# Reading a Nanobody Interface with a Helix-Turn-Helix Protein

The target is a helix-turn-helix domain protein from Eubacteriales: MGLDYKKIGIRIKEERLKLNISQEKLAEMIDVSKEHMSHIECGTTKLSLPTLVKICNALEITPDLILLDSIYKSKEYLKDELAKVTENCSELDFKLIVETSKAIINVNKN

The starting binder is a nanobody (VHH) of 121 residues: QVQLQESGGGLVQPGGSLRLSCAASGFTFSDHNMYWVRQAPEKGLEWVSVIMRNTGKAYYADSVKGRFTVSRDNAKNTLYLQMNSLKPEDAAQYYCAKVSTGPKNSGTLVRGQGTQVTVSS

A model of the two together, with the target as the first chain:
């Protein structure tokens, strides 16, 4: 199955630490107990969708940053989706997709 | 282009007060949580406060709770930090910040150049 609550918890901790926010402060911001927040980050509880949304809104991130390791083939899946999207696009559209992709990749390396 | 410009720092005696300001441009200010962070010499960056975009609710580091008050004026695109009862351990470069939402470094803080707060007798 795709959900790995330990990896989800690790990702939440990583995103929280990017903002230098303590576990206790994140718990306060999303209105959960300190203990519940600890269980979420340790992966010892099944994180609910409402709680995931609260975390993402508090950290101002999209859920994909939290779920990356739980989507077993996320890169492979996206490669397939890109292939499907571009299968019948015009040559101009395809060139724009390629150049946009190069720009995104270059920005992220820096 | 995101721009954050802090001001209002200076030298103050222990127990004194300062009010920091941060002028923001290049993004929709009201759509973002706004942060104050600080850095003392040879120390890592320390989270100080956040004020939430929707509710305006504020959260503080334990070390400053009760002494500092964060506020925002969305009409002026300005973030404030009222610092009362200043202590020597509050001396630091103070930064206004927001979370990056671009494809690069999503989920990290973008900050200004900072303003220096010095607390000495």

The site spans target helices and adjoining loops, with hydrophobic Leu19, Ile21, Met29 and Ala58 among charged Lys18, Lys25, Glu28 and Glu60. The nanobody meets it with all three CDR loops and part of its framework. Numbering runs sequentially along each chain and follows no antibody scheme.

All structures are computed, and each effect reflects a prediction model's score for the interface, not a measurement. Each step makes one mutation in the parent, the best design so far, and is judged against it.

## 1. Arg53Glu

What does reversing a charge in CDR2 with Arg53Glu do?

Result: It is predicted to be deleterious. Arg53 forms a salt bridge with target Glu60, whereas the variant cannot be placed with confidence. Two neighbouring carboxylates probably repel. Arg53 stays.

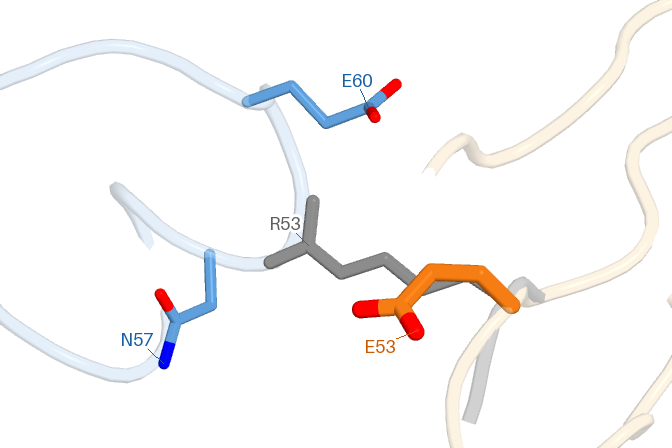
Arg53Glu laid onto the parent's pose, with the old side chain gray, the new one orange, and target Asn57 and Glu60 blue. The close-ups each come from a single predicted structure, whose polar contacts are dashed; some don't hold up in repeat predictions, and the text doesn't count them.

## 2. His32Arg

How does His32Arg, in CDR1, fare?

Result: The variant is a better predicted binder. His32 only grazes target Glu60, while Arg32 forms a salt bridge with it, probably thanks to its longer reach and dependable positive charge. This variant becomes the parent.

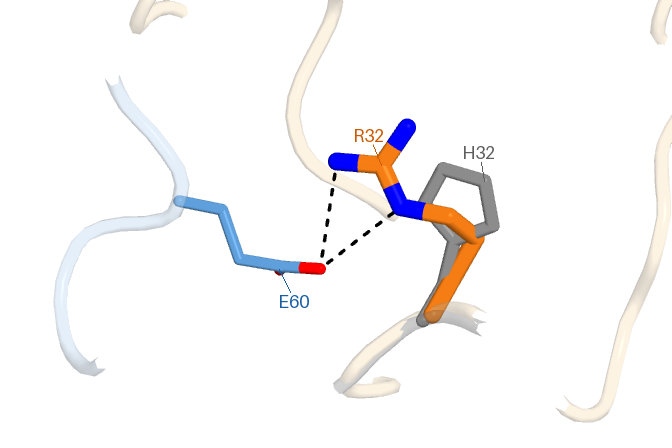
His32Arg beside target Glu60.

## 3. Val99Leu

Val99Leu adds one carbon to a CDR3 side chain. Does that matter?

Result: It is predicted to be very harmful. Val99 rests against target Leu19 and Glu60, but leucine yields no reliable pose. Both are hydrophobic, so size or branching is the likely problem. The parent stands.

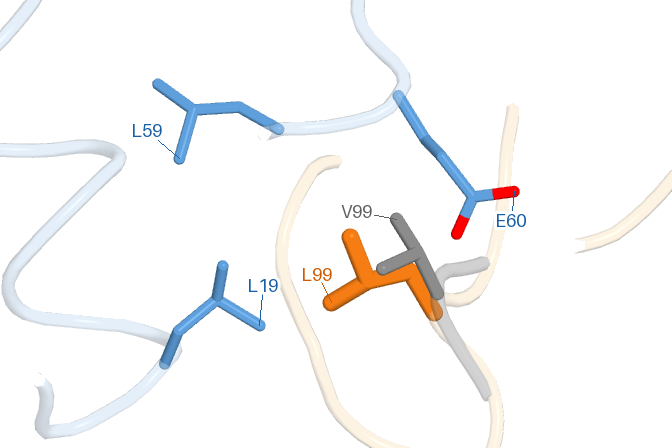
Val99Leu with target Leu19, Leu59 and Glu60.

## 4. Tyr59Asn

What happens when Tyr59Asn trades a CDR2 ring for a small amide?

Result: The variant is far inferior by the score. Tyr59 lies against target Glu28 and Met29, and with asparagine the binder's placement becomes uncertain. A short polar group presumably cannot cover methionine as a ring does. Tyr59 is kept.

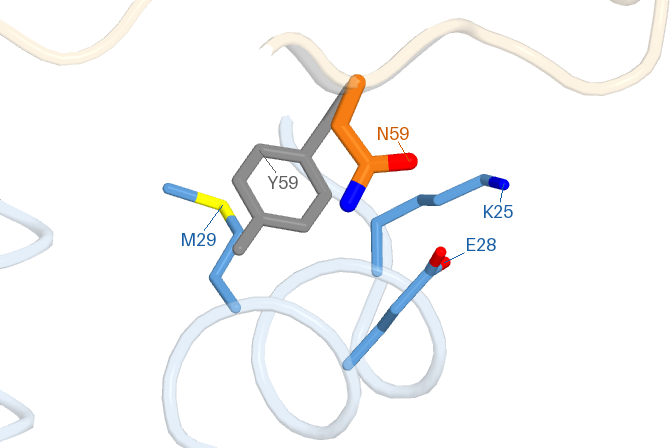
Tyr59Asn overlaid on the parent's pose, near target Lys25, Glu28 and Met29.

## 5. Gly107Gln

Gly107Gln gives a CDR3 glycine a side chain. What follows?

Result: The mutation is predicted to be strongly deleterious. Gly107 just brushes target Glu15, Lys18, Leu19 and Ile61, and the variant has no convincing bound arrangement. Glutamine may lack room, or the loop may need glycine's backbone freedom. Glycine remains.

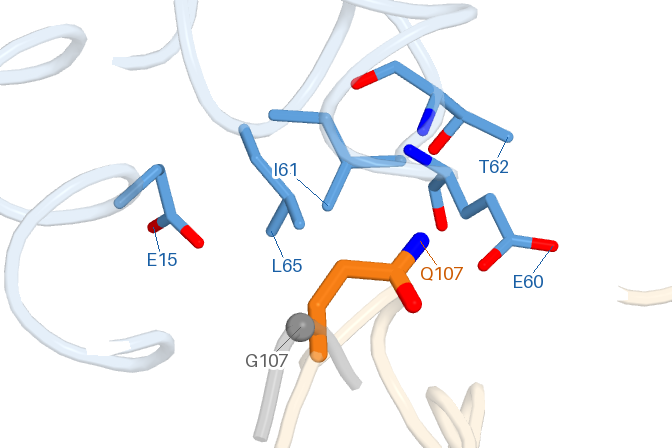
Gly107Gln on the parent's pose, among target Glu15, Glu60, Ile61, Thr62 and Leu65.

## 6. Leu109Lys

What comes of adding a charge to CDR3 through Leu109Lys?

Result: This is a much poorer predicted binder. Leu109 makes a hydrophobic contact with target Leu19, while the lysine variant cannot be docked reliably. A charge is probably costly beside that nonpolar side chain. The parent is unchanged.

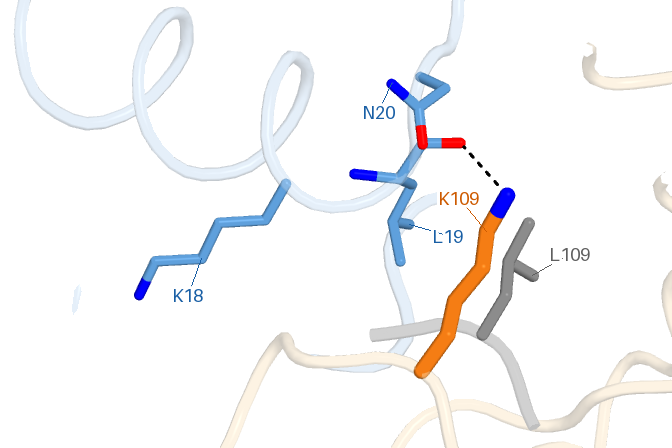
Leu109Lys with target Lys18, Leu19 and Asn20.

## 7. Tyr59Gln

Glutamine reaches farther than asparagine. How does Tyr59Gln do in CDR2?

Result: It is predicted to be very harmful. The parent's ring contacts with target Glu28 and Met29 again give way to an uncertain pose. Together, the two amides suggest that this spot needs a broad, largely nonpolar surface. Tyr59 stays.

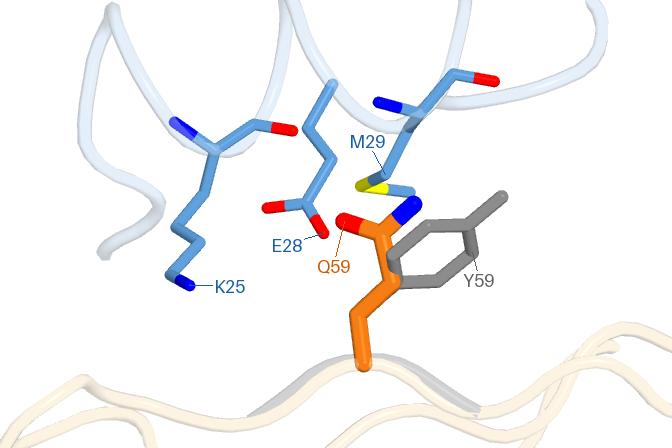
Tyr59Gln overlaid on the parent's pose, with target Lys25, Glu28 and Met29.

## 8. Asn33Tyr

What does an aromatic ring bring to CDR1 in Asn33Tyr?

Result: By the score, the variant is far inferior. Asn33 hydrogen-bonds to the backbone of target Ala58 and sits against Glu60, bonding to it through both backbone and side chain. Tyrosine gives no trustworthy pose, perhaps because it is too bulky for this close polar network. Asn33 is retained.

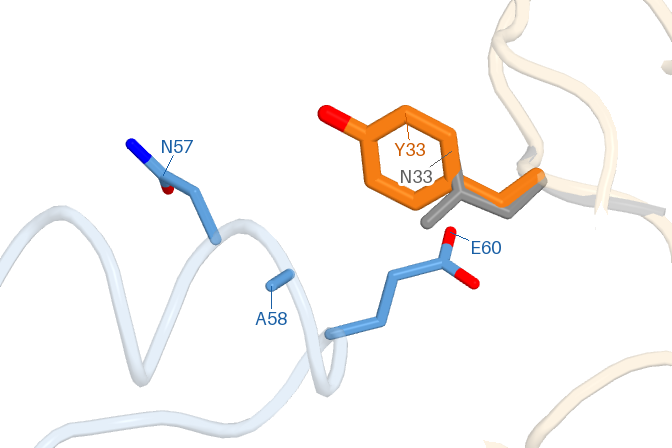
Asn33Tyr on the parent's pose, beside target Asn57, Ala58 and Glu60.

## 9. Val99Tyr

And a ring in CDR3, with Val99Tyr?

Result: It is predicted to be highly deleterious. Valine's fit against target Leu19 and Glu60 is replaced by a complex that cannot be modelled confidently. Since leucine also fares badly, the space probably suits only a compact side chain. Val99 stays.

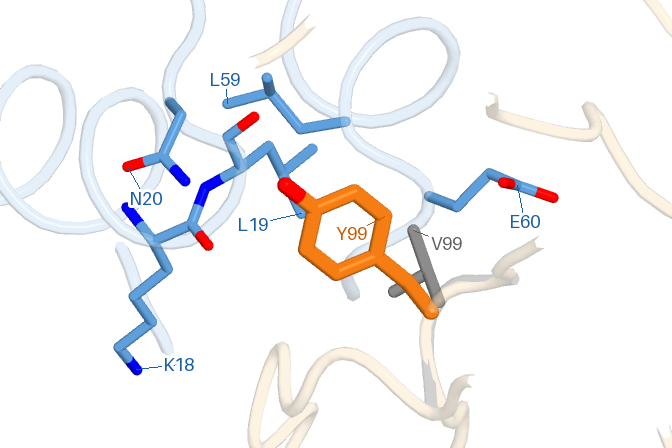
Val99Tyr laid onto the parent's pose, with target Lys18, Leu19, Asn20, Leu59 and Glu60.

## 10. Tyr35Trp

Tyr35Trp enlarges a CDR1 aromatic. Which way does that go?

Result: The mutation is predicted to be beneficial. Tyr35 only skims target Leu19, Ile21, Ala58 and Glu60, whereas Trp35 settles against Leu19 and Ile21. The larger indole seems to close a gap to these hydrophobic residues. Trp35 joins Arg32 in the parent.

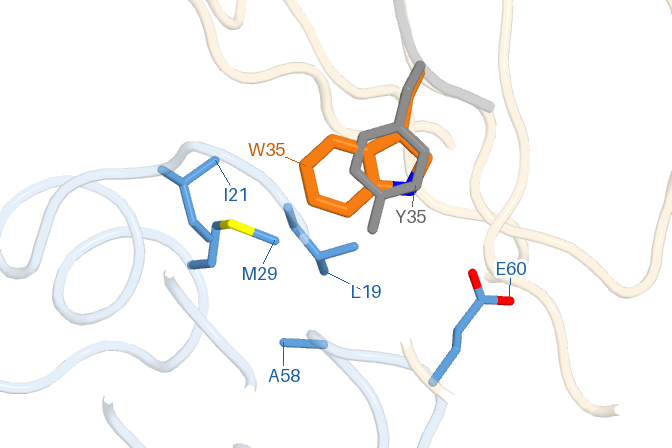
Tyr35Trp among target Leu19, Ile21, Met29, Ala58 and Glu60.

## 11. Leu109Tyr

What should we expect from Leu109Tyr in CDR3?

Result: The variant is far superior by the score. Like leucine, Tyr109 presses on target Leu19, but it also hydrogen-bonds to that residue's backbone, plausibly anchoring the loop. Elsewhere, binder Trp47 gains contact with target Met29, and binder Trp35 loses target Ile21. Tyr109 is carried forward.

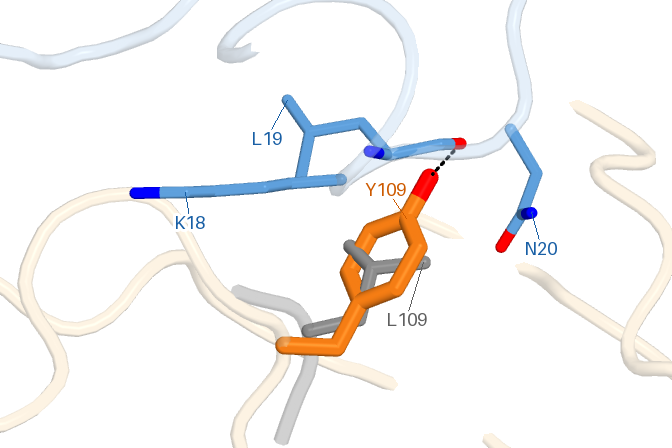
Leu109Tyr beside target Lys18, Leu19 and Asn20.

## 12. Trp35Ile

How does a branched aliphatic side chain serve CDR1 in Trp35Ile?

Result: It is predicted to be very harmful. Trp35 touches target Leu19, but Ile35 holds no consistent contact. The binder shifts, its Trp47 and Val50 leaving target Met29 and its Thr108 leaving target Lys18. Hydrophobicity without tryptophan's reach appears insufficient. Trp35 stays.

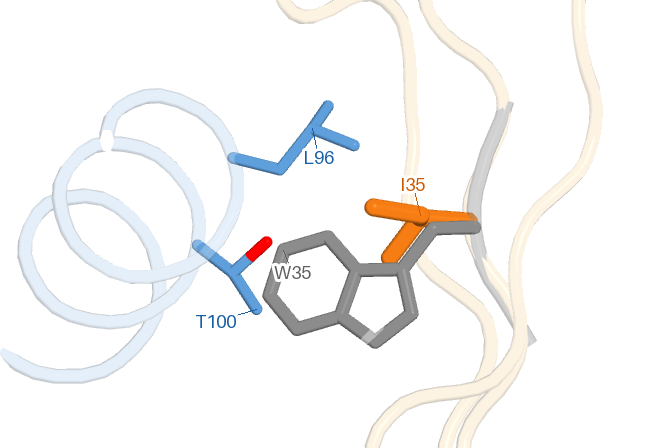
Trp35Ile with the parent laid onto the new pose, showing target Leu96 and Thr100.

## 13. Thr108Tyr

What is the effect of Thr108Tyr, a further ring in CDR3?

Result: The variant is a poorer predicted binder. Thr108 leans on target Lys18, whereas Tyr108 scarcely reaches Leu19. New hydrogen bonds link binder Asn105 to target Asp64 and binder Ser106 to target Glu15 and Lys18, but apparently do not repay the lost packing. Thr108 is kept.

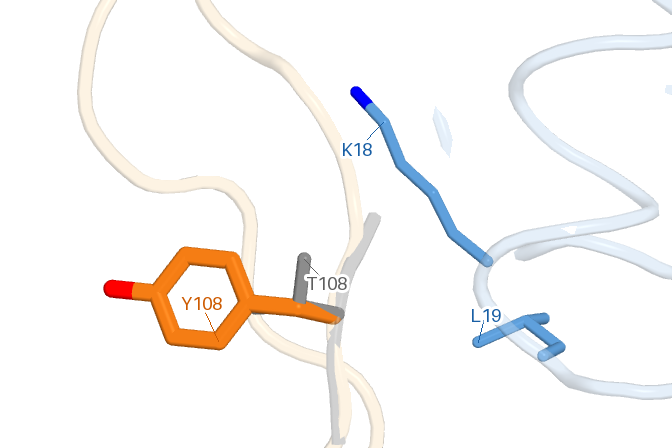
Thr108Tyr with target Lys18 and Leu19.

## 14. Asn33Arg

Asn33Arg puts a second arginine into CDR1. What happens?

Result: It is predicted to be strongly deleterious. In this parent, Asn33 hydrogen-bonds to the backbones of target Asn57 and Ala58, and its own backbone bonds to Glu60. Arginine leaves the pose unresolved, suggesting that fit outweighs any attraction to that glutamate. The parent stands.

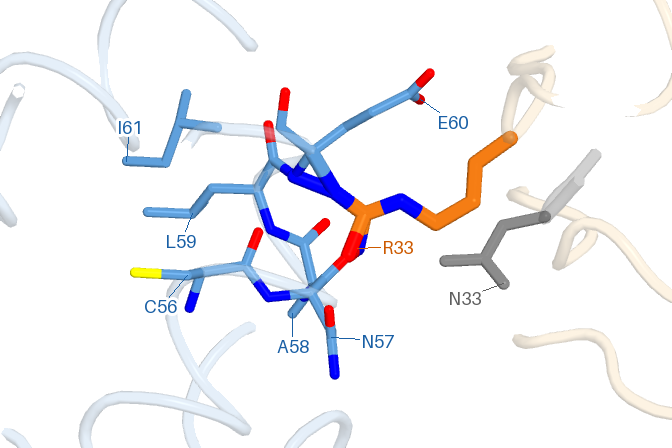
Asn33Arg alongside target Cys56 through Ile61.

## 15. Tyr109Phe

Tyr109Phe removes one hydroxyl from CDR3. Does the design notice?

Result: The variant is far inferior by the score. Phe109 still contacts target Leu19, but the hydrogen bond to its backbone is gone. Binder Trp47 loses target Met29, while binder Trp35 regains Ile21 and the backbone of binder Leu45 bonds to target Asn20. The hydroxyl therefore probably underlies much of tyrosine's advantage. Tyr109 remains.

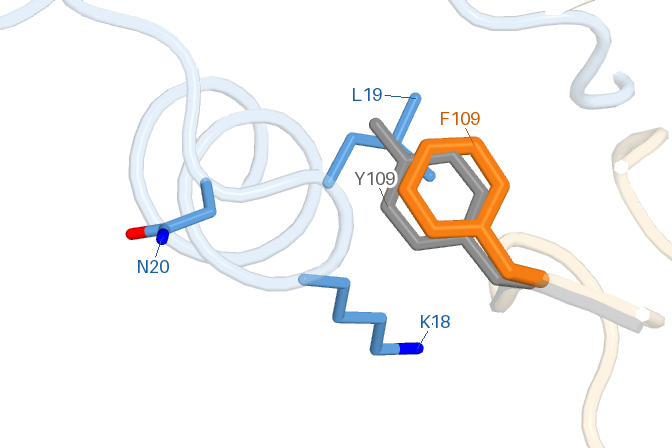
Tyr109Phe with target Lys18, Leu19 and Asn20.

## 16. Asn33Val

Valine is close to asparagine in size. How does Asn33Val fare in CDR1?

Result: It gives a much poorer predicted binder. Val33 preserves the packing and backbone hydrogen bond with target Glu60 but loses the bonds to Asn57 and Ala58. Binder Trp35 picks up target Ile21, and binder Trp47 loses target Met29. Small size alone seems inadequate without the amide. Asn33 stays.

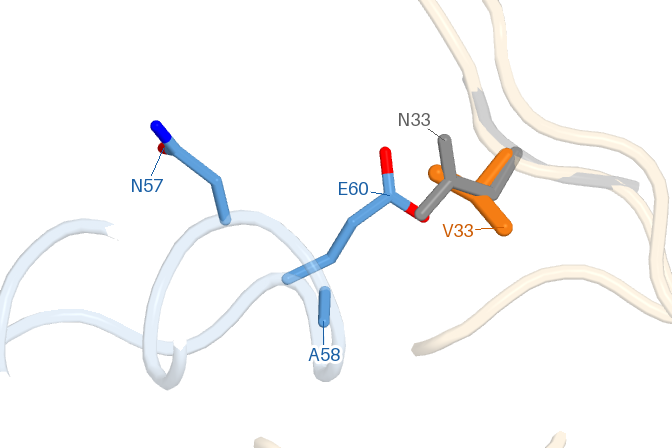
Asn33Val beside target Asn57, Ala58 and Glu60.

## What this target wants

The best design carries His32Arg, Tyr35Trp and Leu109Tyr and is a far better predicted binder than the start: QVQLQESGGGLVQPGGSLRLSCAASGFTFSDRNMWWVRQAPEKGLEWVSVIMRNTGKAYYADSVKGRFTVSRDNAKNTLYLQMNSLKPEDAAQYYCAKVSTGPKNSGTYVRGQGTQVTVSS

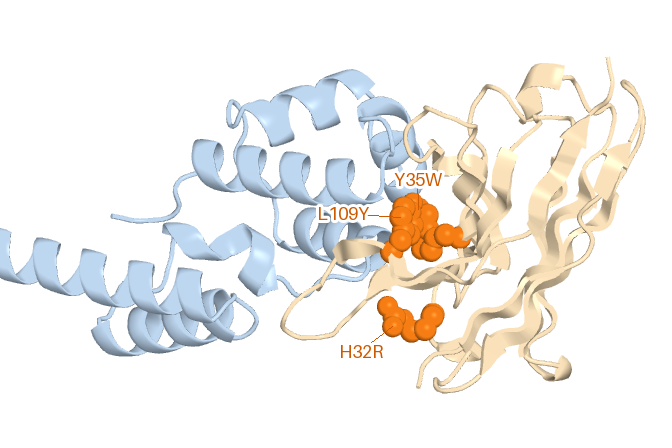
The whole final complex, with the target pale blue, the binder pale orange, and side chains that differ from the start as orange spheres.

Around target Leu19, the predictions favor tryptophan at binder position 35 and especially tyrosine at 109, whose hydroxyl reaches the target backbone. Around target Glu60, they favor arginine at binder position 32 for a salt bridge and asparagine at 33 for hydrogen bonds to the nearby backbone. Target Met29 is covered by binder Tyr59, together with Trp47, Val50 and Met52, although those three are untested. In CDR3, the compact Val99, Gly107 and Thr108 outperform every larger replacement tried.

The predictions disfavor lysine or phenylalanine at binder position 109, isoleucine at 35, amides at 59, and tyrosine, arginine or valine at 33. Glutamate at 53 is also disfavored in the starting design, though the Arg53 salt bridge is absent from the final model. Overall, they favor adding reach at 32 and 35, keeping the small CDR3 residues small, and preserving hydrogen bonds to the target's backbone.